# Tuning an Antibody Fv Against a DUF2188 Domain-Containing Protein

The target is a DUF2188 domain-containing protein from Halieaceae, or possibly one domain of it.

Target sequence: MTDVYVVRNQLGHYWGKGKAWADGSDPRSVARFRHEDEAVNTLFELSSRDIELRGEVLAVTLSERGEPQVTPSDHPLPQEPEEDDEDAAAASGEDALSS

Starting antibody, heavy-chain and light-chain variable domains: VH: DVQLQESGPSLVKPSQTLSLTCSVTGDSVSSSSWSWIRKFPGNRLEYMGYVGFFGGTNYNPSLKSRISITRDTSKNQYYLDLNSVTTEDTATYYCANLLDFYWGQGTLVTVSA VL: DIVLTQSPATLSVTPGNSVSLSCRASQSVSNILHWYQQKSHESPRLLIKYASMRESGIPSRFSGSGSGTDFTLSINSVETEDFGMYFCQQENTKPPTFGGGTKLEIK

Computed backbone of the complex, before any changes:
């Protein structure tokens, strides 16, 4: 199996494609880097923006469908202000397009 | 689905700058690394460089300081500028995401006086 | 840069026969080697990723094998739509590099 790299913080969350931390429950939302130095540079940039970040770069394997095999965090994401009721009504539905 | 489409001039004069645009749909240009690849007459492919997650770049050393790859996240586009072109830069230029294997259709750019 | 050497440069085959295309890397690229098909006037089409994983939608007559420095793309029972160029590509080591290609043509 091959490796890609991901960035994980002290809460076990993964830096996501949406420029936000993700808990790893949907591996497609996790940002992936082919090379370690790309992930390290990303971690440095994130650290410059958050002095409390204690992150790490992890090598992970891809599933047969090409998705990173990450362990979902048991620490909840801070769920914030998408606006109380807004679009969100649909956004977090169960749309999961792939199982 | 993700689609990439190149656009720009098909003819550029020597010593000018070759400038191309890649329009991305179906994914965000800020969510991955996005590359330019070119294919010369004779079928040789050359990786040119990428622009990454926070806008940082990585370029093939063979292109030295002639290349610049930039992006505009509000338009969901990224760009190639190749300075001081010669006829040896005549090639079909592709935008691509090599991590997820997306390729544009390619655009032939001829450098000729 | 890692050099990928593809052989043969041209392979003439009668439809229905099977062929193997070789890609040899100048140093190990682990399994981070991909195979593309490119027909005239088209963009590259991914066939095999990570040495042996066939992309969704690619016919089962295509298969890939190898790791490290020696890789093979096999096409069982070549069909007329298979004629064109085939490239290998590595991403183990920057910069990504491509092989010089094998042209598959009708005999």
């Amino acid at each position: 199996m091959t490796d890609v790299y991901v960035v994980r913080n002290q809460l076990g969350h993964y830096w996501g494609k949406g420029k936000a931390w993700a808990d790893g429950s949907d591996p497609r939302s996790v940002a992936r880097f082919r090379h370690e130095d790309e992930a390290v540079n990303t971690l440095f940039e994130l650290s410059s923006r958050d002095i409390e970040l204690r992150g790490e770069v992890l090598a992970v394997t891809l599933s047969e469908r090409g998705e990173p095999q990450v362990t979902p965090s048991d620490h909840p994401l801070p769920q914030e202000p998408e606006e109380d009721d807004e679009d969100a009504a649909a956004a977090s539905g169960e749309d999961a397009l792939s199982s | 689905d993700v689609q990439l489409q190149e656009s720009g001039p098909s003819l550029v004069k020597p010593s000018q700058t070759l400038s191309l645009t890649c329009s991305v749909t179906g994914d965000s240009v800020s969510s991955s690394s996005w590359s330019w690849i070119r294919k010369f007459p004779g079928n040789r492919l050359e990786y040119m460089g990428y622009v990454g997650f926070f806008g940082g770049t990585n370029y093939n050393p063979s292109l030295k300081s002639r290349i610049s790859i930039t992006r505009d996240t509000s338009k969901n586009q990224y760009y190639l500028d190749l300075n001081s072109v010669t006829t040896e830069d005549t090639a079909t230029y592709y935008c691509a995401n090599l991590l997820d294997f997306y390729w544009g259709q390619g655009t032939l750019v001829t450098v000729s006086a | 840069d890692i050099v990928l050497t593809q052989s043969p440069a041209t392979l003439s085959v009668t439809p229905g026969n099977s062929v193997s295309l070789s890609c040899r890397a100048s140093q190990s690229v682990s399994n981070i080697l991909h195979w593309y098909q490119q027909k005239s006037h088209e963009s590259p089409r991914l066939l095999i990723k990570y040495a042996s994983m066939r992309e969704s939608g690619i016919p089962s007559r295509f298969s890939g094998s190898g790791s490290g420095t020696d890789f093979t793309l096999s096409i069982n029972s070549v069909e007329t739509e298979d004629f064109g160029m085939y490239f290998c590509q590595q991403e183990n080591t920057k910069p990504p590099t491509f092989g010089g290609g094998t042209k598959l043509e009708i005999k």

Both the interfaces and the binding effects described here were computed, by scoring models of each complex, and none was measured, so whether any of these antibodies really binds is unknown. Residues are numbered sequentially along each chain.

## CDR-H2, CDR-H1 and CDR-L1

The first variant carried heavy-chain N58D, in CDR-H2. In the starting design, N58 made no steady contact with the target. The substitution brought a predicted loss, and the starting design remained the running best. The model gave no reliable placement for D58, so the contacts leave this result unexplained.

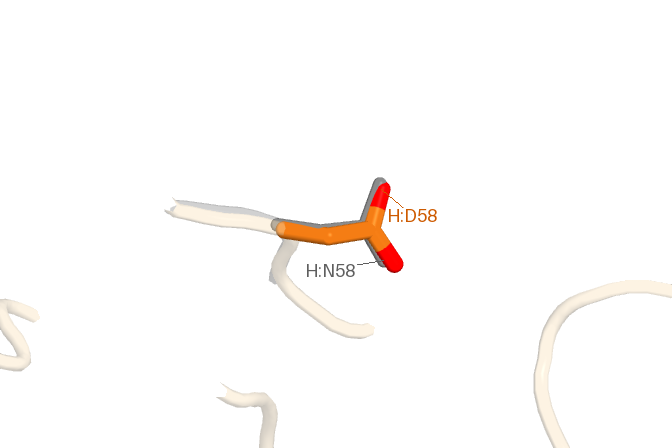
Heavy-chain N58D laid onto the earlier pose, with the old side chain in gray and the new one in orange; target residues are blue in these close-ups, but none is near enough to be drawn here. Dashes in these pictures mark polar contacts in a single prediction; the text goes by what most predictions agree on, which may be fewer bonds.

Next came heavy-chain S31H, in CDR-H1, where S31 rested against the target's K17. This too was a predicted loss, and S31 stayed. Where H31 would sit could not be modelled dependably. Histidine is much bulkier than serine and can carry some positive charge, which may suit a neighbor of a lysine poorly.

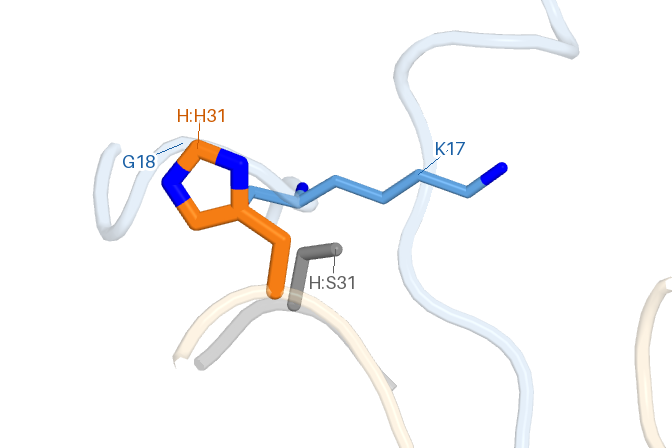
Heavy-chain S31H beside the target's K17 and G18.

On the light chain, I32V changed a CDR-L1 residue whose side chain lay against the target's R34. The variant fell behind the running best, with a predicted loss. Its new contacts were too uncertain to read, but valine is slightly smaller than isoleucine and may have covered R34 less well.

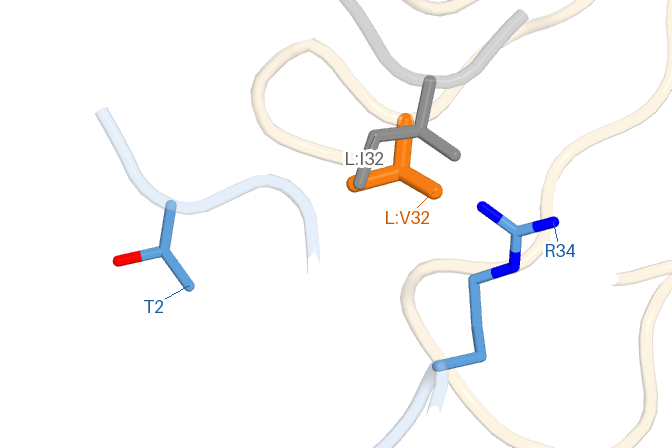
Light-chain I32V near the target's T2 and R34.

Heavy-chain F54Y altered a CDR-H2 residue that nestled among the target's W15, T42, E45 and L46. Tyrosine keeps the aromatic ring and adds a hydroxyl group. A predicted loss followed, and F54 was kept. The pose of Y54 was unclear; the added polar group may have been unwelcome in a partly greasy site.

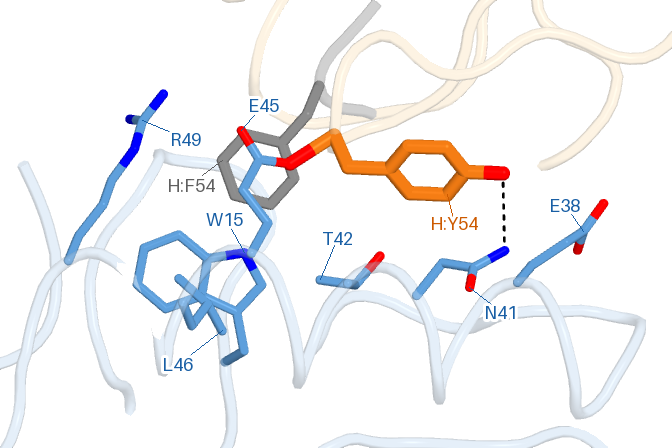
Heavy-chain F54Y among the target's W15, E38, N41, T42, E45, L46 and R49.

## CDR-H1 and CDR-L2

Position 31 was then changed differently, with heavy-chain S31D in place of the serine that touched the target's K17. The result was a predicted gain, and D31 entered the running best. D31 still lay against K17, and its side chain now hydrogen-bonded to the backbone of the target's G18. Aspartate's negative charge beside a positive lysine is a possible reason, though a tentative one.

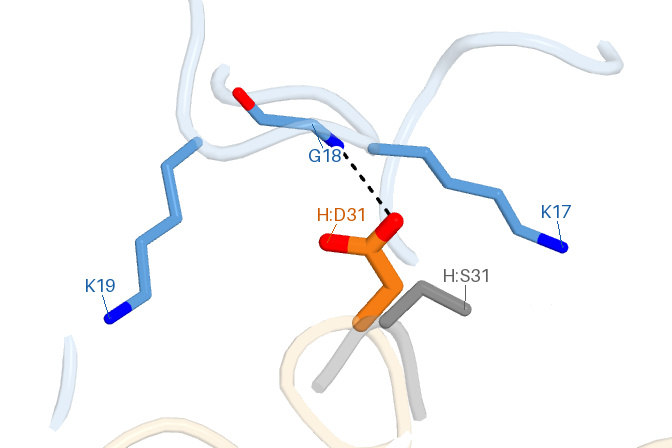
Heavy-chain S31D with the target's K17, G18 and K19.

Light-chain M53R replaced a CDR-L2 methionine that only grazed the target's S63 and E64. This was another predicted gain, so R53 was carried forward. The arginine formed a salt bridge with the target's D3, and that attraction between opposite charges probably did more than methionine's loose contact.

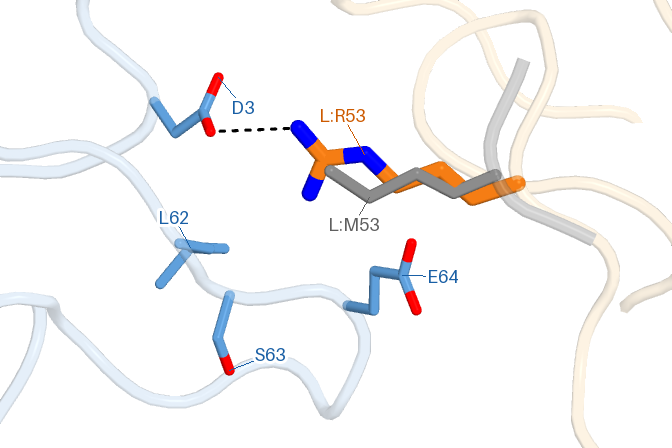
Light-chain M53R with the target's D3, L62, S63 and E64.

## CDR-H2 and CDR-H3

Heavy-chain F54H put a smaller, more polar ring where F54 packed against the target's W15, T42, E45, L46 and R49. The predicted loss was large, and the running best stood. H54 kept only thin contact with N41, T42 and E45, while light-chain E91 lost its backbone hydrogen bond to the target's H35. Histidine probably filled the phenylalanine's site poorly.

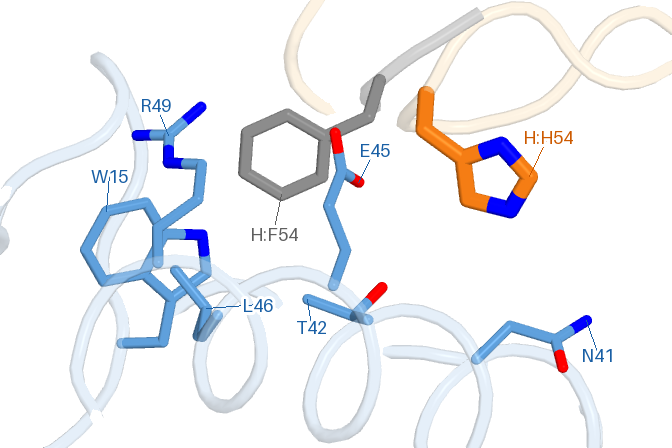
Heavy-chain F54H among the target's W15, N41, T42, E45, L46 and R49.

Heavy-chain D100E, in CDR-H3, lengthened an acidic side chain that formed a salt bridge with the target's R32. The variant showed a predicted loss and was not carried forward. Yet E100 bridged to both K17 and R32 in the model. The listed contacts therefore do not explain the result, and an additional salt bridge was no guarantee of improvement.

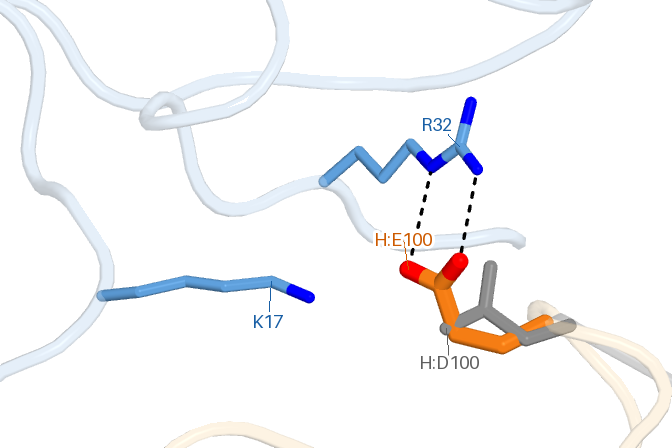
Heavy-chain D100E with the target's K17 and R32.

## CDR-L1 with CDR-L3, then CDR-H2

Two light-chain substitutions were made together, I32F + E91P. I32 lay against the target's R34; E91, in CDR-L3, packed on R34, formed a salt bridge with it, and made a backbone hydrogen bond to H35. The pair produced a large predicted loss, leaving the running best unchanged. Neither new residue could be placed with confidence. Proline cannot supply glutamate's negative charge to R34, which may have contributed, but the pair does not show how much each substitution cost.

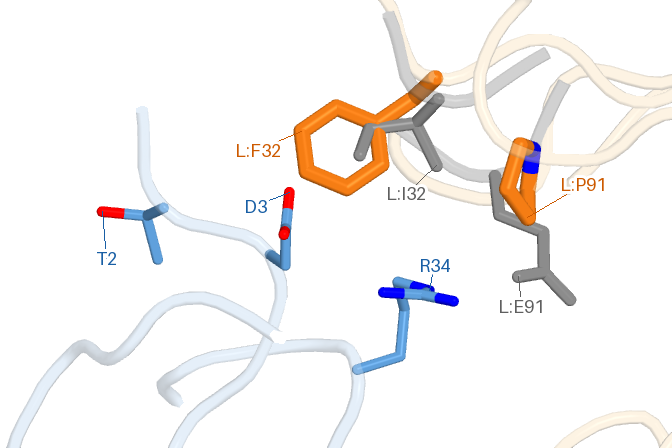
Light-chain I32F + E91P laid onto the earlier pose, with the target's T2, D3 and R34.

Heavy-chain G56L gave a side chain to a CDR-H2 glycine that had made no steady contact. It brought a predicted gain, and L56 joined the running best. The leucine packed against the target's N41 and E45, and light-chain R53 also gained a side-chain hydrogen bond to the backbone of the target's S63. The likeliest reason is simple: leucine offered surface where glycine had none.

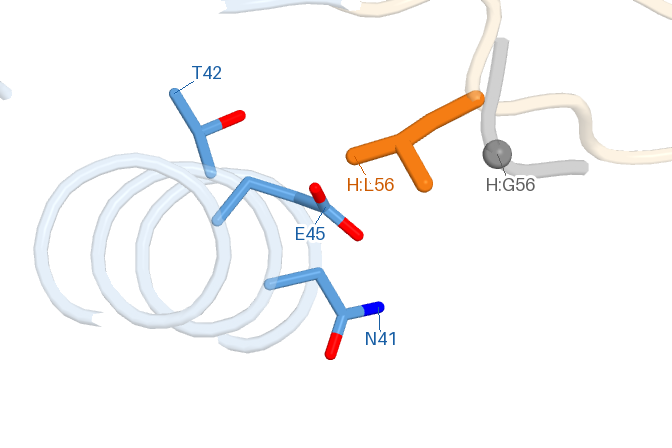
Heavy-chain G56L with the target's N41, T42 and E45.

Heavy-chain F54L tested a greasy but non-aromatic residue in place of F54, which still touched the target's W15, T42, E45, L46 and R49. It proved a predicted loss, and F54 remained. L54 held on to T42, E45 and L46 and met E86, but gave up W15 and R49. Leucine lacks the broad, flat ring of phenylalanine, which may be why it covered this patch less well.

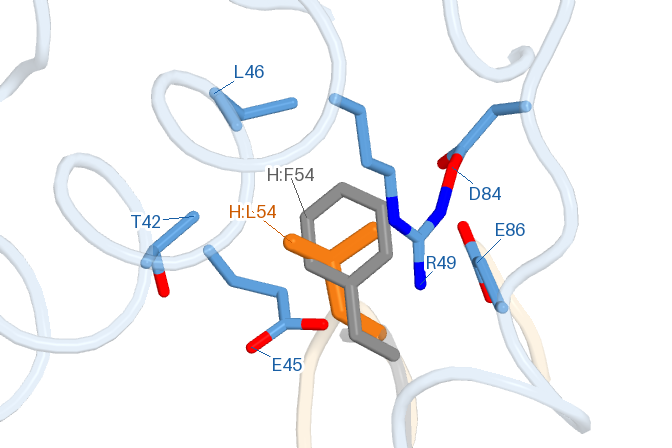
Heavy-chain F54L, with the old binder laid onto the new pose, near the target's T42, E45, L46, R49, D84 and E86.

Heavy-chain Y50K, also in CDR-H2, replaced a tyrosine that packed on the target's E38 and hydrogen-bonded to it. The model returned a predicted gain, and K50 was kept. The lysine formed a salt bridge with E38, so pairing a positive charge with this acidic residue probably suited the site better than tyrosine's neutral contact.

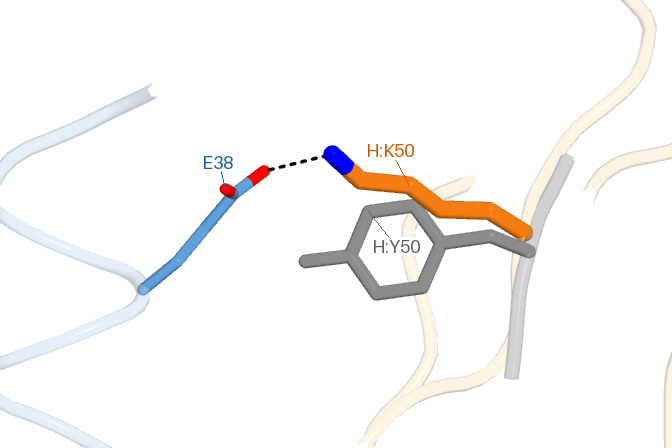
Heavy-chain Y50K facing the target's E38.

Heavy-chain F54N exchanged the ring, then packed on the target's T42, E45, L46 and R49, for a small polar side chain. The consequence was a large predicted loss, and F54 was retained. N54 made only slight contact with K19, T42 and E45. The whole pose shifted: heavy-chain F53 lost the target's W15, and heavy-chain L56 lost N41. Asparagine was probably too small and polar to replace the phenylalanine.

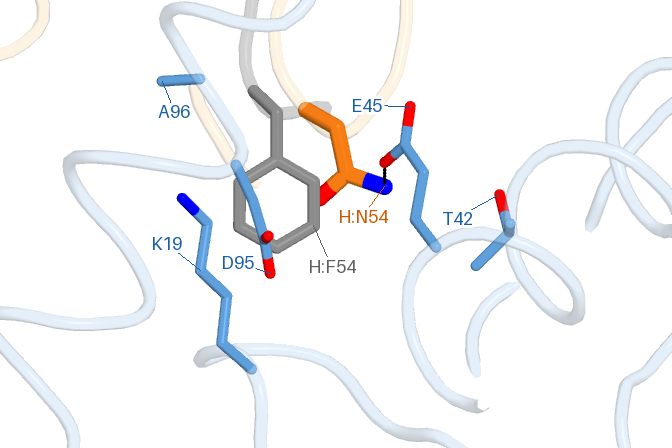
Heavy-chain F54N, with the old binder laid onto the new pose, near the target's K19, T42, E45, D95 and A96.

## CDR-L2, CDR-H2 and CDR-H1

Another pair joined the chains: heavy-chain L56I + light-chain Y50F. L56 packed on the target's N41 and E45, while light-chain Y50, in CDR-L2, packed on R34 and L62 and hydrogen-bonded to R34. Together they gave a predicted loss, and neither was kept. I56 retained N41 but not E45; F50 retained L62 but not R34. Heavy-chain L99 gained contact with R34 as light-chain I32 lost it. Phenylalanine lacks the hydroxyl that tyrosine can use for hydrogen bonding, a plausible factor, though the loss cannot be assigned to either substitution.

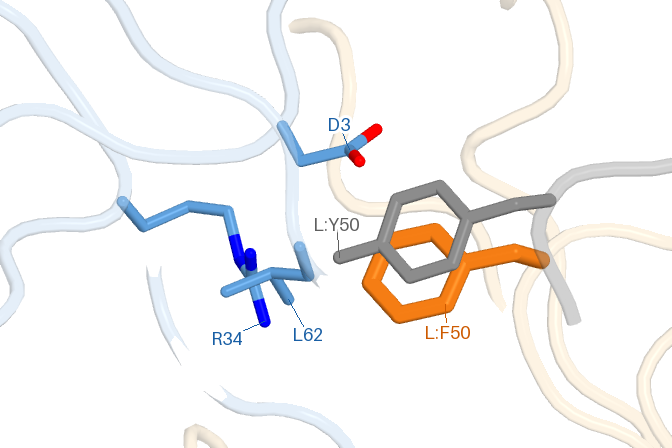
Light-chain Y50F, from the L56I + Y50F variant, with the target's D3, R34 and L62.

Heavy-chain D31G removed the side chain that touched the target's K17 and hydrogen-bonded to the backbone of G18. The prediction was essentially unchanged, and D31 stayed in the running best. G31 made only slight contact with K17, and the bond to G18 was gone. Those aspartate contacts may therefore have mattered less than they appeared to.

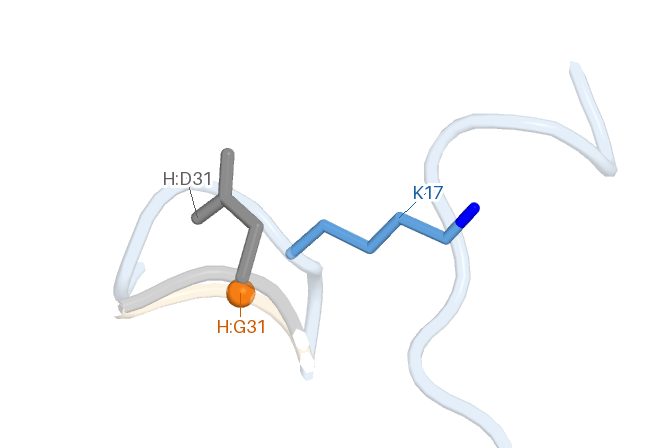
Heavy-chain D31G, with the old binder laid onto the new pose, beside the target's K17.

Light-chain Y50S tested the CDR-L2 tyrosine alone, again starting from its packing on the target's R34 and L62 and its hydrogen bond to R34. A large predicted loss resulted, so Y50 was retained. S50 made no steady contact. Heavy-chain L99 gained a backbone hydrogen bond to R32, and light-chain N31 packed on M1, but neither made up for the change. Serine was probably too small to reach what tyrosine had covered.

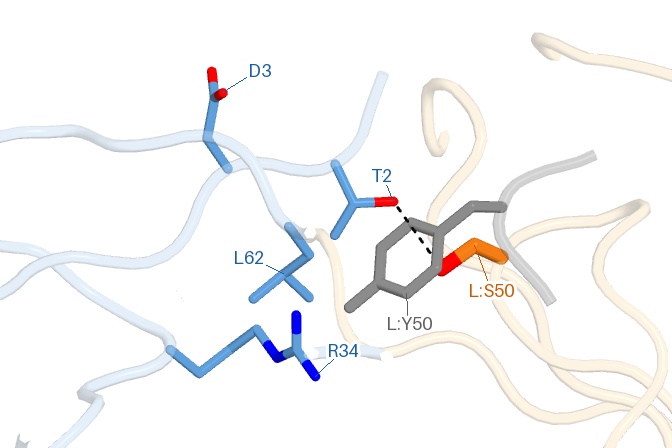
Light-chain Y50S with the target's T2, D3, R34 and L62.

## CDR-H2 with CDR-L3

Heavy-chain N58D was made again, now joined by light-chain P96S in CDR-L3. Neither N58 nor P96 had made steady contact with the target. This time there was a predicted gain, and both substitutions were carried forward. D58 sat near the target's E38, a like charge that should not help by itself, and S96 still made no steady contact. Heavy-chain L99 gained a backbone hydrogen bond to R32. The contacts do not settle why the pair did well, or why D58 fared differently here than in the starting design.

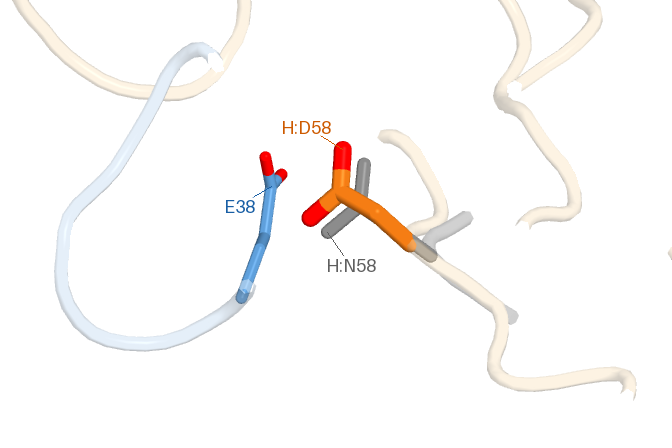
Heavy-chain N58D, from the N58D + P96S variant, near the target's E38.

## The Assembled Interface

That variant was the overall best, with a large predicted gain over the starting design. It combined heavy-chain S31D, Y50K, G56L and N58D with light-chain M53R and P96S.

Final antibody, heavy-chain and light-chain variable domains: VH: DVQLQESGPSLVKPSQTLSLTCSVTGDSVSDSSWSWIRKFPGNRLEYMGKVGFFGLTDYNPSLKSRISITRDTSKNQYYLDLNSVTTEDTATYYCANLLDFYWGQGTLVTVSA VL: DIVLTQSPATLSVTPGNSVSLSCRASQSVSNILHWYQQKSHESPRLLIKYASRRESGIPSRFSGSGSGTDFTLSINSVETEDFGMYFCQQENTKPSTFGGGTKLEIK

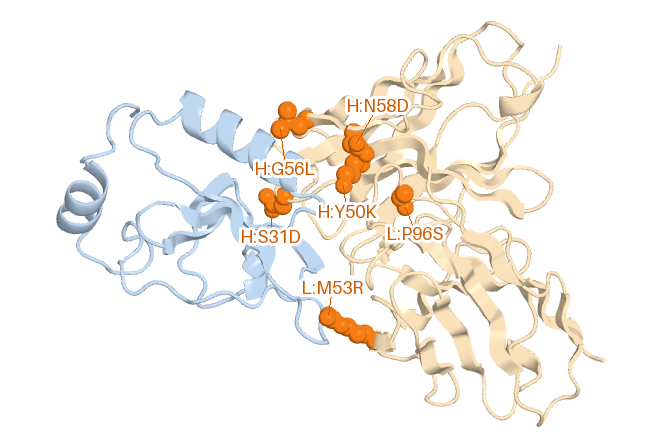
The whole final complex, with the target in pale blue, the binder in pale orange, and side chains that differ from the start shown as orange spheres.

## What This Target Wants From a Binder

The predictions most clearly favored phenylalanine at heavy-chain 54, against the target's T42, E45, L46 and R49. Tyrosine, leucine, histidine and asparagine all brought predicted losses, largest for the last two, so this site appears to want a full-sized aromatic ring without added polarity.

Light-chain 50 favored tyrosine, which reached R34 and L62. Serine was much worse in the model; phenylalanine was tried only alongside another substitution, so the hydroxyl's value remains uncertain.

Charge pairing was favored at two positions: lysine at heavy-chain 50 facing E38, and arginine at light-chain 53 facing D3. Heavy-chain 100 favored aspartate near R32 over the longer glutamate, despite the latter's extra salt bridge. Light-chain E91 also paired with R34, but was replaced only in a combination.

At heavy-chain 56, leucine was favored over glycine; isoleucine was never isolated. Light-chain 32 favored isoleucine over valine, with phenylalanine tested only in a pair. Heavy-chain 31 tolerated aspartate or glycine about equally, while histidine looked unfavorable.

The predictions therefore advise against shrinking or polarizing the F54 site, cutting back light-chain Y50, or judging a substitution by its salt bridges alone. Heavy-chain D58 and light-chain S96 are best treated as a pair whose separate effects, in this final setting, are unknown.